# Fitting a minibinder to the histidine-lined helix of CGI121

A histidine sat at the heart of this site, flanked by others along one face of a helix, each offering a ring for both packing and hydrogen bonding. The target was the EKC/KEOPS complex subunit CGI121 from Euplotes crassus, and the binder was a 74-residue miniprotein. All structures and binding changes here were computational predictions, and none was checked by measurement.

Target sequence: MEEVRLSSTQFEGYHLAMSLYKVTDEANAVKVQEQLQKAVAEHKDSFCIINPEFVVTVLQVSLGVHKALHHLKHNKMRTESLNTEILYNLHPAHTITKCLDTMGLKSIKKGFLAVIISKEGQDAPLIPDLEHVERQDINDLSDYTDVVKMKELYDIPDEVMEFERGFSSEVYSTLALKNN

Starting binder: VRFRAADNEVNFSPEERREMQRLIREYLRELERRGVPGFDEKFAQRLFRRLPYMDSDQLEFLGQFGREVLEQSR

Here is the predicted structure of the unmutated complex.
């Protein structure tokens, strides 16, 4: 499993852990969402659930997390909690509700990306066992990406064919430049 | 120093702004040389056009994130 570490002084030694999950039966998506909602509500600053349809790479997620931690440290957050700030940073729109609806747990169907954020020297949050899900290899993240929806959201030109290089370039530049 | 309430804001001097912009360009060139997916000439062109107009807060974020990506790509 690939893991992104946060090591700059701006982040004060935060550790990031990402896990990909499949919803084993789409009929249980609502039950999965309910389980996740409870965990997110108890861990608003350390646990984030992301809709993988709009995620290309782990680095995209890392960009959103670093930006959220930067906003938290400098009292520049647009939302009330770290988990919602991450979702806001992962979407090109400036409407908070739109970002949360698109990127958040209410939109998951086939799978989800779970992100745990812990500060160095502190225990990671205890997340309860989840039913109706199977842990996946994080390297399969792109299997959950909706290419058609991504091209529409980011206005990606039709001639962009390389998933890793072309999509990533458009996504990274759009999100890096958002809100300034 | 930056933990005082009034010191949460980032305010670079003109010299610090130029140095941060130089560092960000250097990070992007190195990421492109390493072939890190997504850090291509198009990304660099978009960012370089915006660097002179970014506030200190955005420059600090990009410098810190760029350094982190560079460290992870070794």
């Amino acid at each position: 499993m690939e893991e992104v570490r946060l090591s700059s002084t701006q982040f004060e030694g935060y550790h990031l852990a990402m896990s990909l999950y499949k919803v084993t039966d789409e009929a249980n998506a609502v039950k999965v969402q309910e389980q996740l909602q409870k965990a997110v509500a108890e861990h608003k600053d350390s646990f984030c659930i992301i809709n993988p349809e709009f995620v290309v790479t782990v680095l995209q997620v890392s960009l959103g997390v670093h930006k959220a931690l930067h906003h938290l440290k400098h009292n520049k957050m647009r939302t009330e909690s770290l988990n919602t700030e991450i979702l806001y940073n992962l979407h090109p729109a400036h409407t908070i509700t739109k970002c949360l609806d698109t990127m958040g747990l209410k939109s998951i169907k086939k799978g989800f990306l779970a992100v745990i954020i812990s500060k160095e020297g502190q225990d990671a949050p205890l997340i309860p066992d989840l039913e109706h899900v199977e842990r996946q290899d994080i390297n399969d993240l792109s299997d959950y990406t909706d290419v058609v929806k991504m091209k529409e959201l980011y206005d990606i030109p039709d001639e962009v064919m390389e998933f890793e290089r072309g999509f990533s370039s458009e996504v990274y530049s759009t999100l890096a430049l958002k809100n300034n | 120093v930056r933990f005082r309430a009034a010191d949460n804001e980032v305010n670079f001097s003109p010299e610090e702004r130029r140095e941060m912009q130089r560092l960000i360009r250097e990070y992007l060139r190195e990421l492109e040389r390493r072939g890190v997916p997504g850090f291509d000439e198009k990304f660099a062109q978009r960012l370089f056009r915006r660097l002179p107009y970014m506030d200190s807060d955005q420059l600090e974020f990009l410098g810190q994130f760029g350094r982190e990506v560079l460290e992870q790509s070794r």

That histidine was the target's H70, between H66 and H74. The binder's third helix lay along this face and reached the nearby L59 and L63. Its second helix met another target helix, around E170, Y172, S173 and L177. Each variant was built on the incumbent, the best design so far, and compared with it.

## P37H+F65I

Predicted binding was much weaker with P37H+F65I. In the starting binder, the loop residue P37 had rested on the target's R165, while F65 in helix 3 had packed against L59, S62, L63 and H66. The variant could not be placed reliably on the target. Isoleucine may have filled the patch less well than an aromatic ring, or losing proline may have loosened the loop, but the effects could not be separated.

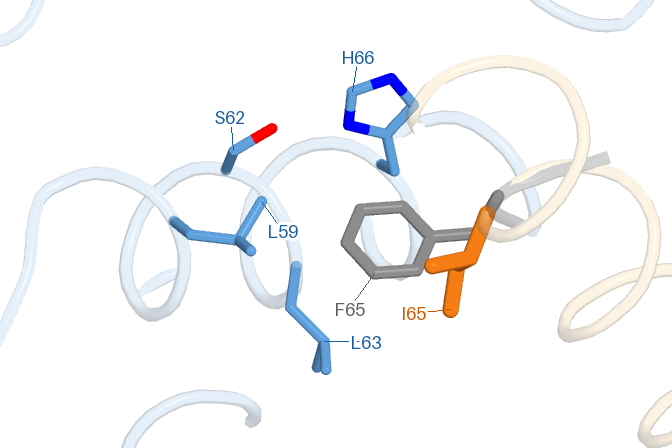
F65I laid onto the earlier design's pose beside target L59, S62, L63 and H66, with the old side chain in gray, the new one in orange and target residues in blue. Only one of the repeated predictions is pictured each time, with dashes for its possible hydrogen bonds; the discussion ignores those that don't recur across predictions.

## Q58N

Q58N was predicted to be neutral. The glutamine in helix 3 had hydrogen-bonded to the backbone of target A176 and leaned on N180. The shorter asparagine kept that packing and moved its hydrogen bond to N180, whose backbone also gained a bond from the binder's R50. This looked like an even trade, and the starting design remained the incumbent.

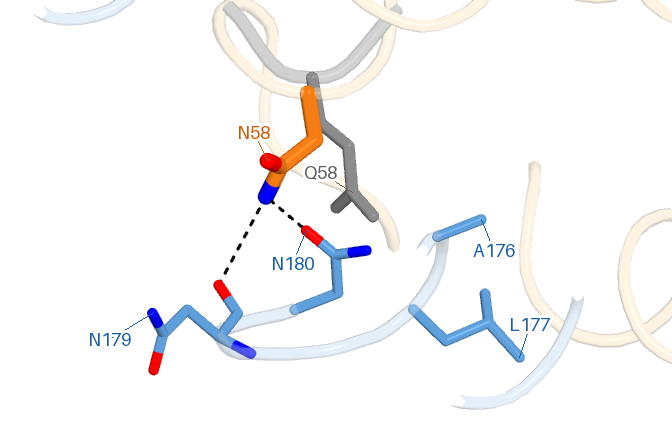
Q58N with target A176, L177, N179 and N180.

## Q64R

Q64R was predicted to be strongly deleterious. Q64, in helix 3, had both packed against and hydrogen-bonded to Q10 in a target loop. With arginine, no dependable binding pose emerged. A longer, positively charged side chain may have been hard to accommodate where a neutral amide had fitted.

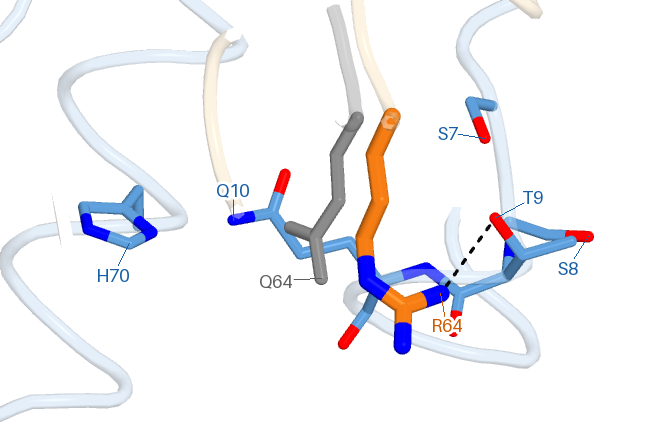
Q64R with target S7, S8, T9, Q10 and H70.

## E60D

With E60D, predicted binding was stronger. The glutamate in helix 3 had lain against target H70 and reached past it to hydrogen-bond with H74. Aspartate, the same charge on a shorter stalk, bonded directly to H70, while the backbone of binder D57 lost its own bond to that histidine. The less flexible acid may have suited this spacing better. The variant became the incumbent.

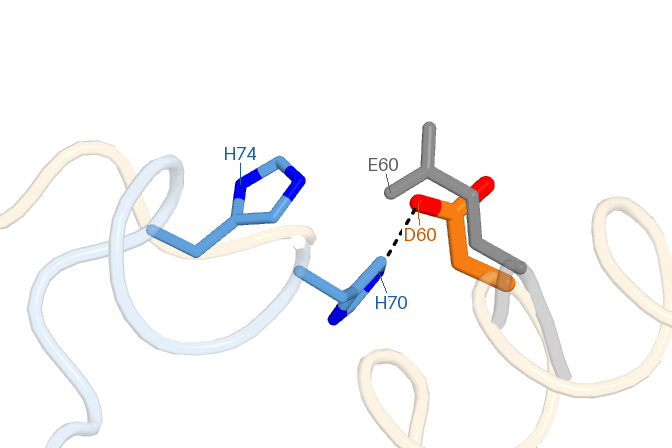
E60D with target H70 and H74.

## A6S+R50I

Combining A6S and R50I weakened predicted binding sharply. The binder's loop residue A6 had no consistent partner, whereas R50 in helix 2 had packed on target L177. No trustworthy complex was obtained. Arginine's long hydrocarbon stem can cover a leucine that a short, branched isoleucine might miss, though neither change was tested alone.

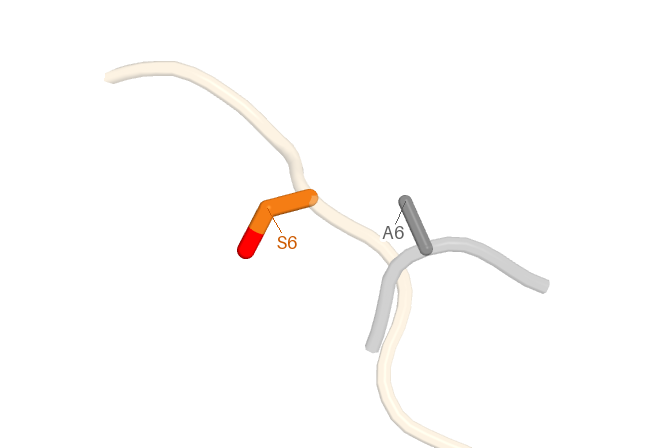
A6S laid onto the earlier design's pose, with no target residue near enough to draw.

## Q64R+Q72E

The helix 3 pair Q64R+Q72E was predicted to be highly deleterious. In the incumbent, Q64 had packed on target F11. Arginine kept that contact and added a hydrogen bond to the backbone of Q10. Position 72, previously without a steady partner, settled against L6. The binder's F65 also reached F11, and its E71 bonded to T9 and Q10.

These added contacts did not explain the result. Q64R had already fared badly alone, which made it the likelier cause.

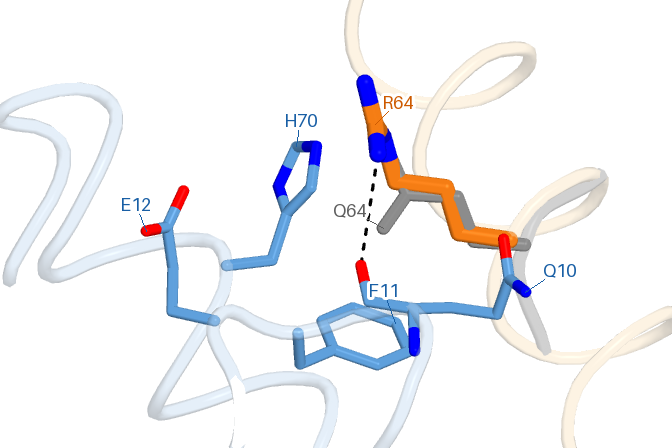
Q64R with target Q10, F11, E12 and H70.

## F61H+F65M

F61H+F65M gave far weaker predicted binding. These phenylalanines sat a turn apart on helix 3, with F61 against target H66, K67 and H70, and F65 against S62, L63 and H66. Replacing them left the binder's position uncertain. Histidine is smaller and more polar, and methionine is flexible and has no ring, so together they probably disrupted a broad hydrophobic surface.

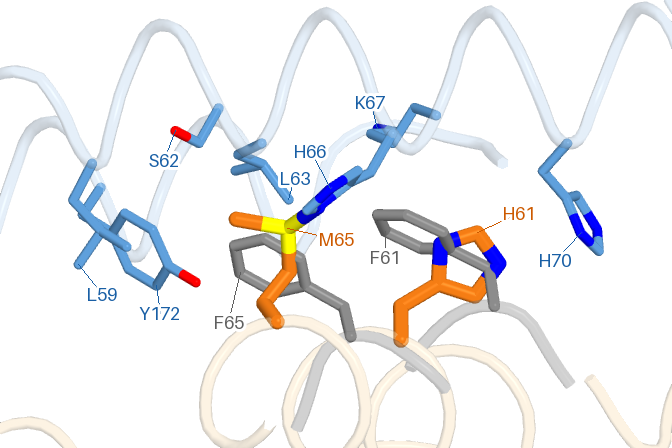
F61H+F65M with target L59, S62, L63, H66, K67, H70 and Y172.

## F61N

On its own, F61N was predicted to be severely deleterious, and it yielded no convincing pose. A small polar amide could hardly replace the ring that had spanned target H66, K67 and H70. This isolated position 61 as sensitive and, in keeping with the histidine variant, suggested that it needed a large nonpolar face.

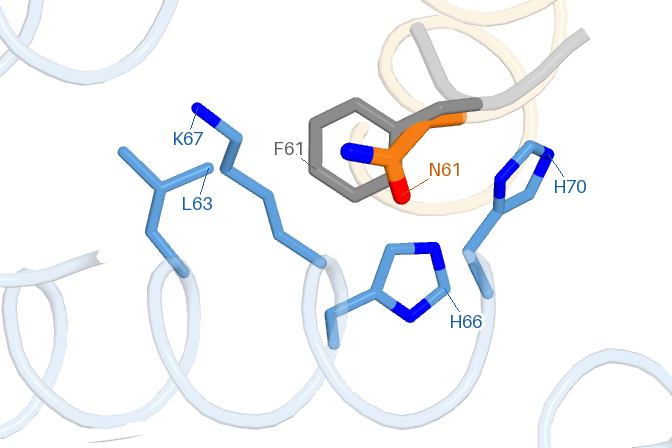
F61N with target L63, H66, K67 and H70.

## N8E+E68W

N8E+E68W was predicted to be beneficial. At binder loop position 8, glutamate kept the backbone hydrogen bond to target H74 but lost asparagine's packing there. In helix 3, E68 had only grazed T9, Q10 and H66. Tryptophan packed against L6, Q10, L59, S62 and H66, and hydrogen-bonded to the backbone of S7. Elsewhere, binder A6 met K73 and Q58 met N179.

The large indole ring bridged the target's N-terminal strand and the histidine-bearing helix, a plausible source of the gain, although no variant separated it from N8E. Both changes joined E60D in the new incumbent.

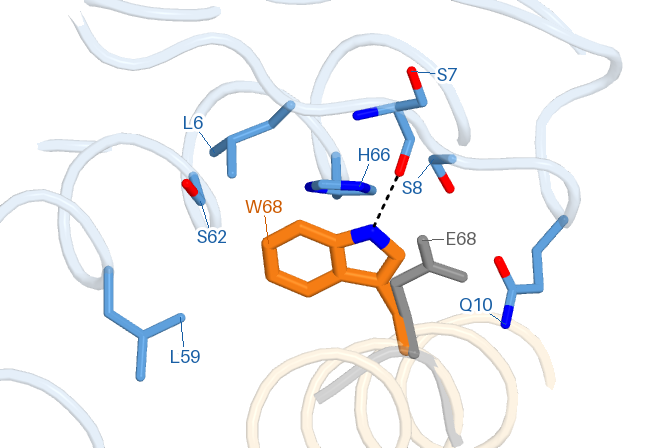
E68W with target L6, S7, S8, Q10, L59, S62 and H66.

## D55S

Predicted binding was essentially unchanged by D55S. The aspartate, in the loop before helix 3, had only brushed target N179, and serine found no lasting partner. Binder Q58 also slipped away from N179. This edge of the interface seemed to contribute little, and the incumbent stayed.

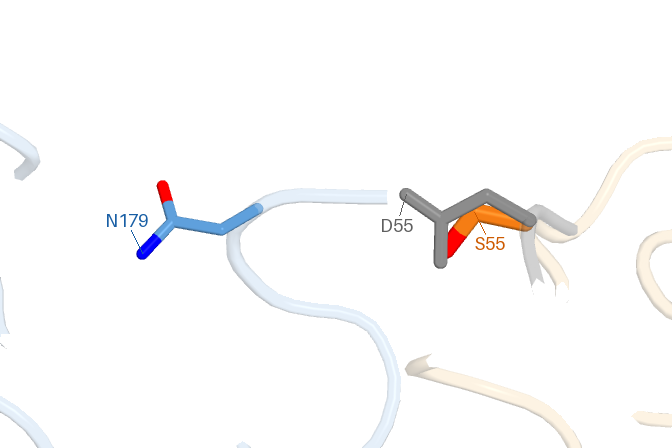
D55S with target N179.

## A5T

A5T also came out neutral in the prediction. This binder loop position went from skimming target K73 and H74 to skimming Q10 and H74, and binder P37 lost its packing on E164. Threonine's extra bulk and hydroxyl apparently found little to engage, so the change was not kept.

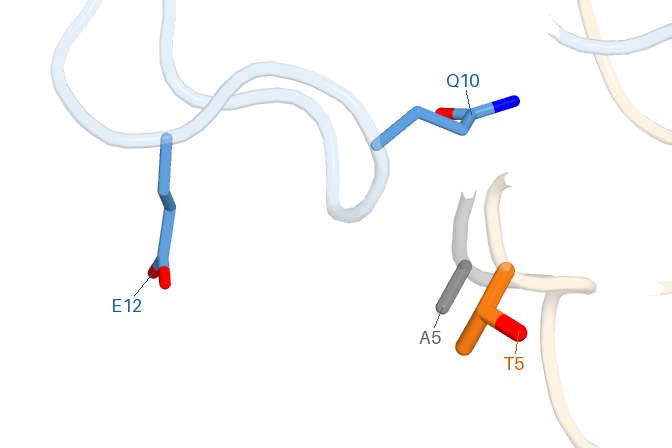
A5T with target Q10 and E12.

## A6P

A6P made no appreciable difference to predicted binding. Proline preserved the binder loop's contact with target K73 and added Q10. Meanwhile, binder Q58 left N179, Q64 left Q10, and W68 lost its bond to the S7 backbone. The gain and losses may have balanced, and alanine was retained.

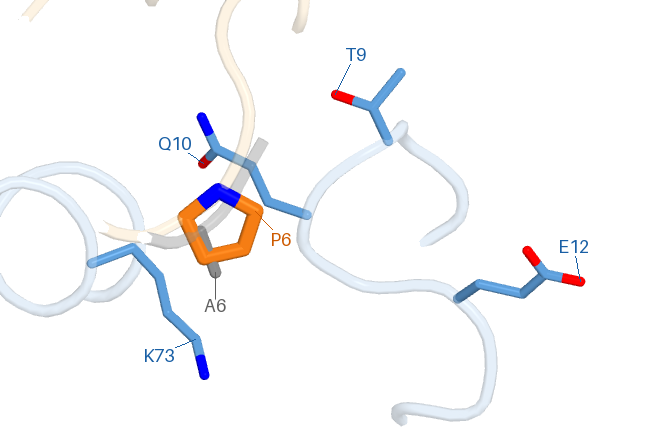
A6P with target T9, Q10, E12 and K73.

## G35Y

Predicted binding fell steeply with G35Y. Like the glycine before it, tyrosine in this binder loop made only glancing contact with target R165. The larger shifts lay elsewhere: binder P37 came off E164, F39 off Y172 and W68 off L59, although F43 gained A176. Glycine permits backbone angles that other residues resist, so replacing it may have reshaped the loop and unsettled the packing beyond.

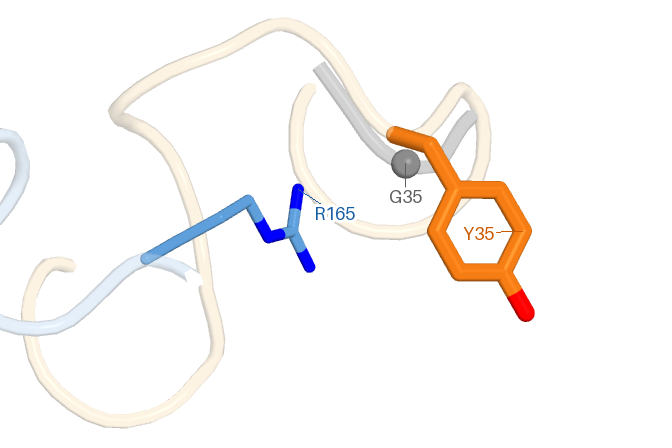
G35Y with target R165.

## A6P+D57L

Together, A6P+D57L were predicted to be neutral. Position 6 stayed on target K73. In helix 3, D57 had formed a salt bridge with K76, which leucine exchanged for packing across H70, H71, H74 and K76. Binder Q58 also bonded to the backbone of A176. Since A6P had been neutral alone, the wider nonpolar contact seemed roughly to offset the lost charge pair. Neither change was carried forward.

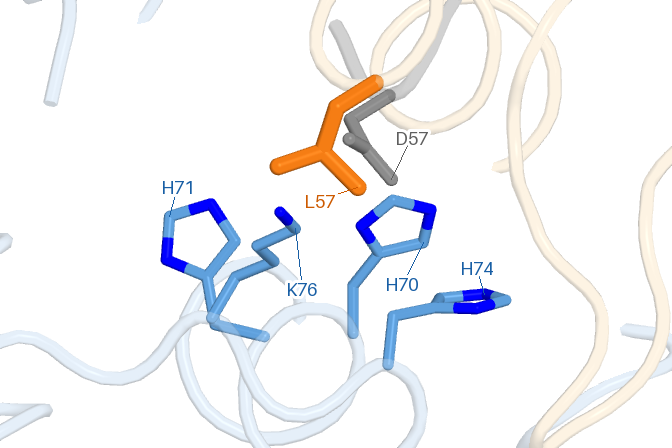
D57L with target H70, H71, H74 and K76.

## L62I

L62I left predicted binding about where it had been. Both isomers at this helix 3 position lay just at the fringe of target A176. Binder F61 gained contact with L63, while W68 picked up V4 and switched its hydrogen bond from the backbone of S7 to that of R5. These adjustments brought no evident benefit, and leucine stayed.

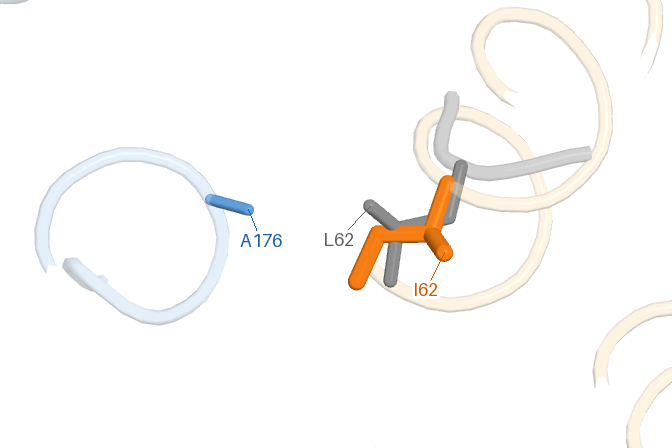
L62I with target A176.

## The resulting design

The best design carried N8E+E60D+E68W. Its predicted binding was much stronger than that of the starting binder, and its interface was modelled with confidence.

Final binder: VRFRAADEEVNFSPEERREMQRLIREYLRELERRGVPGFDEKFAQRLFRRLPYMDSDQLDFLGQFGRWVLEQSR

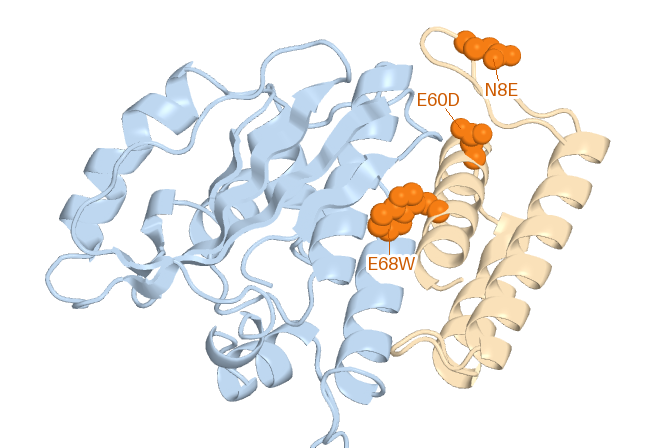
The whole final complex, with the target in pale blue, the binder in pale orange and the side chains that differ from the start as orange spheres.

## What this target wants from a binder

The predictions favored an aromatic stripe along binder helix 3: F61 against target H66, K67 and H70, F65 against L63 and H66, and W68 between L6 and the helix bearing L59. Support was clearest for F61, since positions 65 and 68 were only changed alongside others. Beside this stripe, they favored a short acid at position 60 to bond with H70, and glutamine over arginine at 64.

The rest of the modelled interface rested on binder F39 and F43 against Y172, K42 and R46 paired with E170, D40 bonded to S169, and L47 and R50 over L177. Of these, only R50 was varied, and never alone. Binder positions 5, 6, 55, 57, 58 and 62 tolerated certain substitutions without gaining from them.

The predictions argued against a small polar residue at 61, arginine at 64 and a bulky replacement for G35. More tentatively, they favored leaving P37, R50 and F65 in place. Extra contacts alone were a poor guide, as they appeared in beneficial, neutral and deleterious variants alike.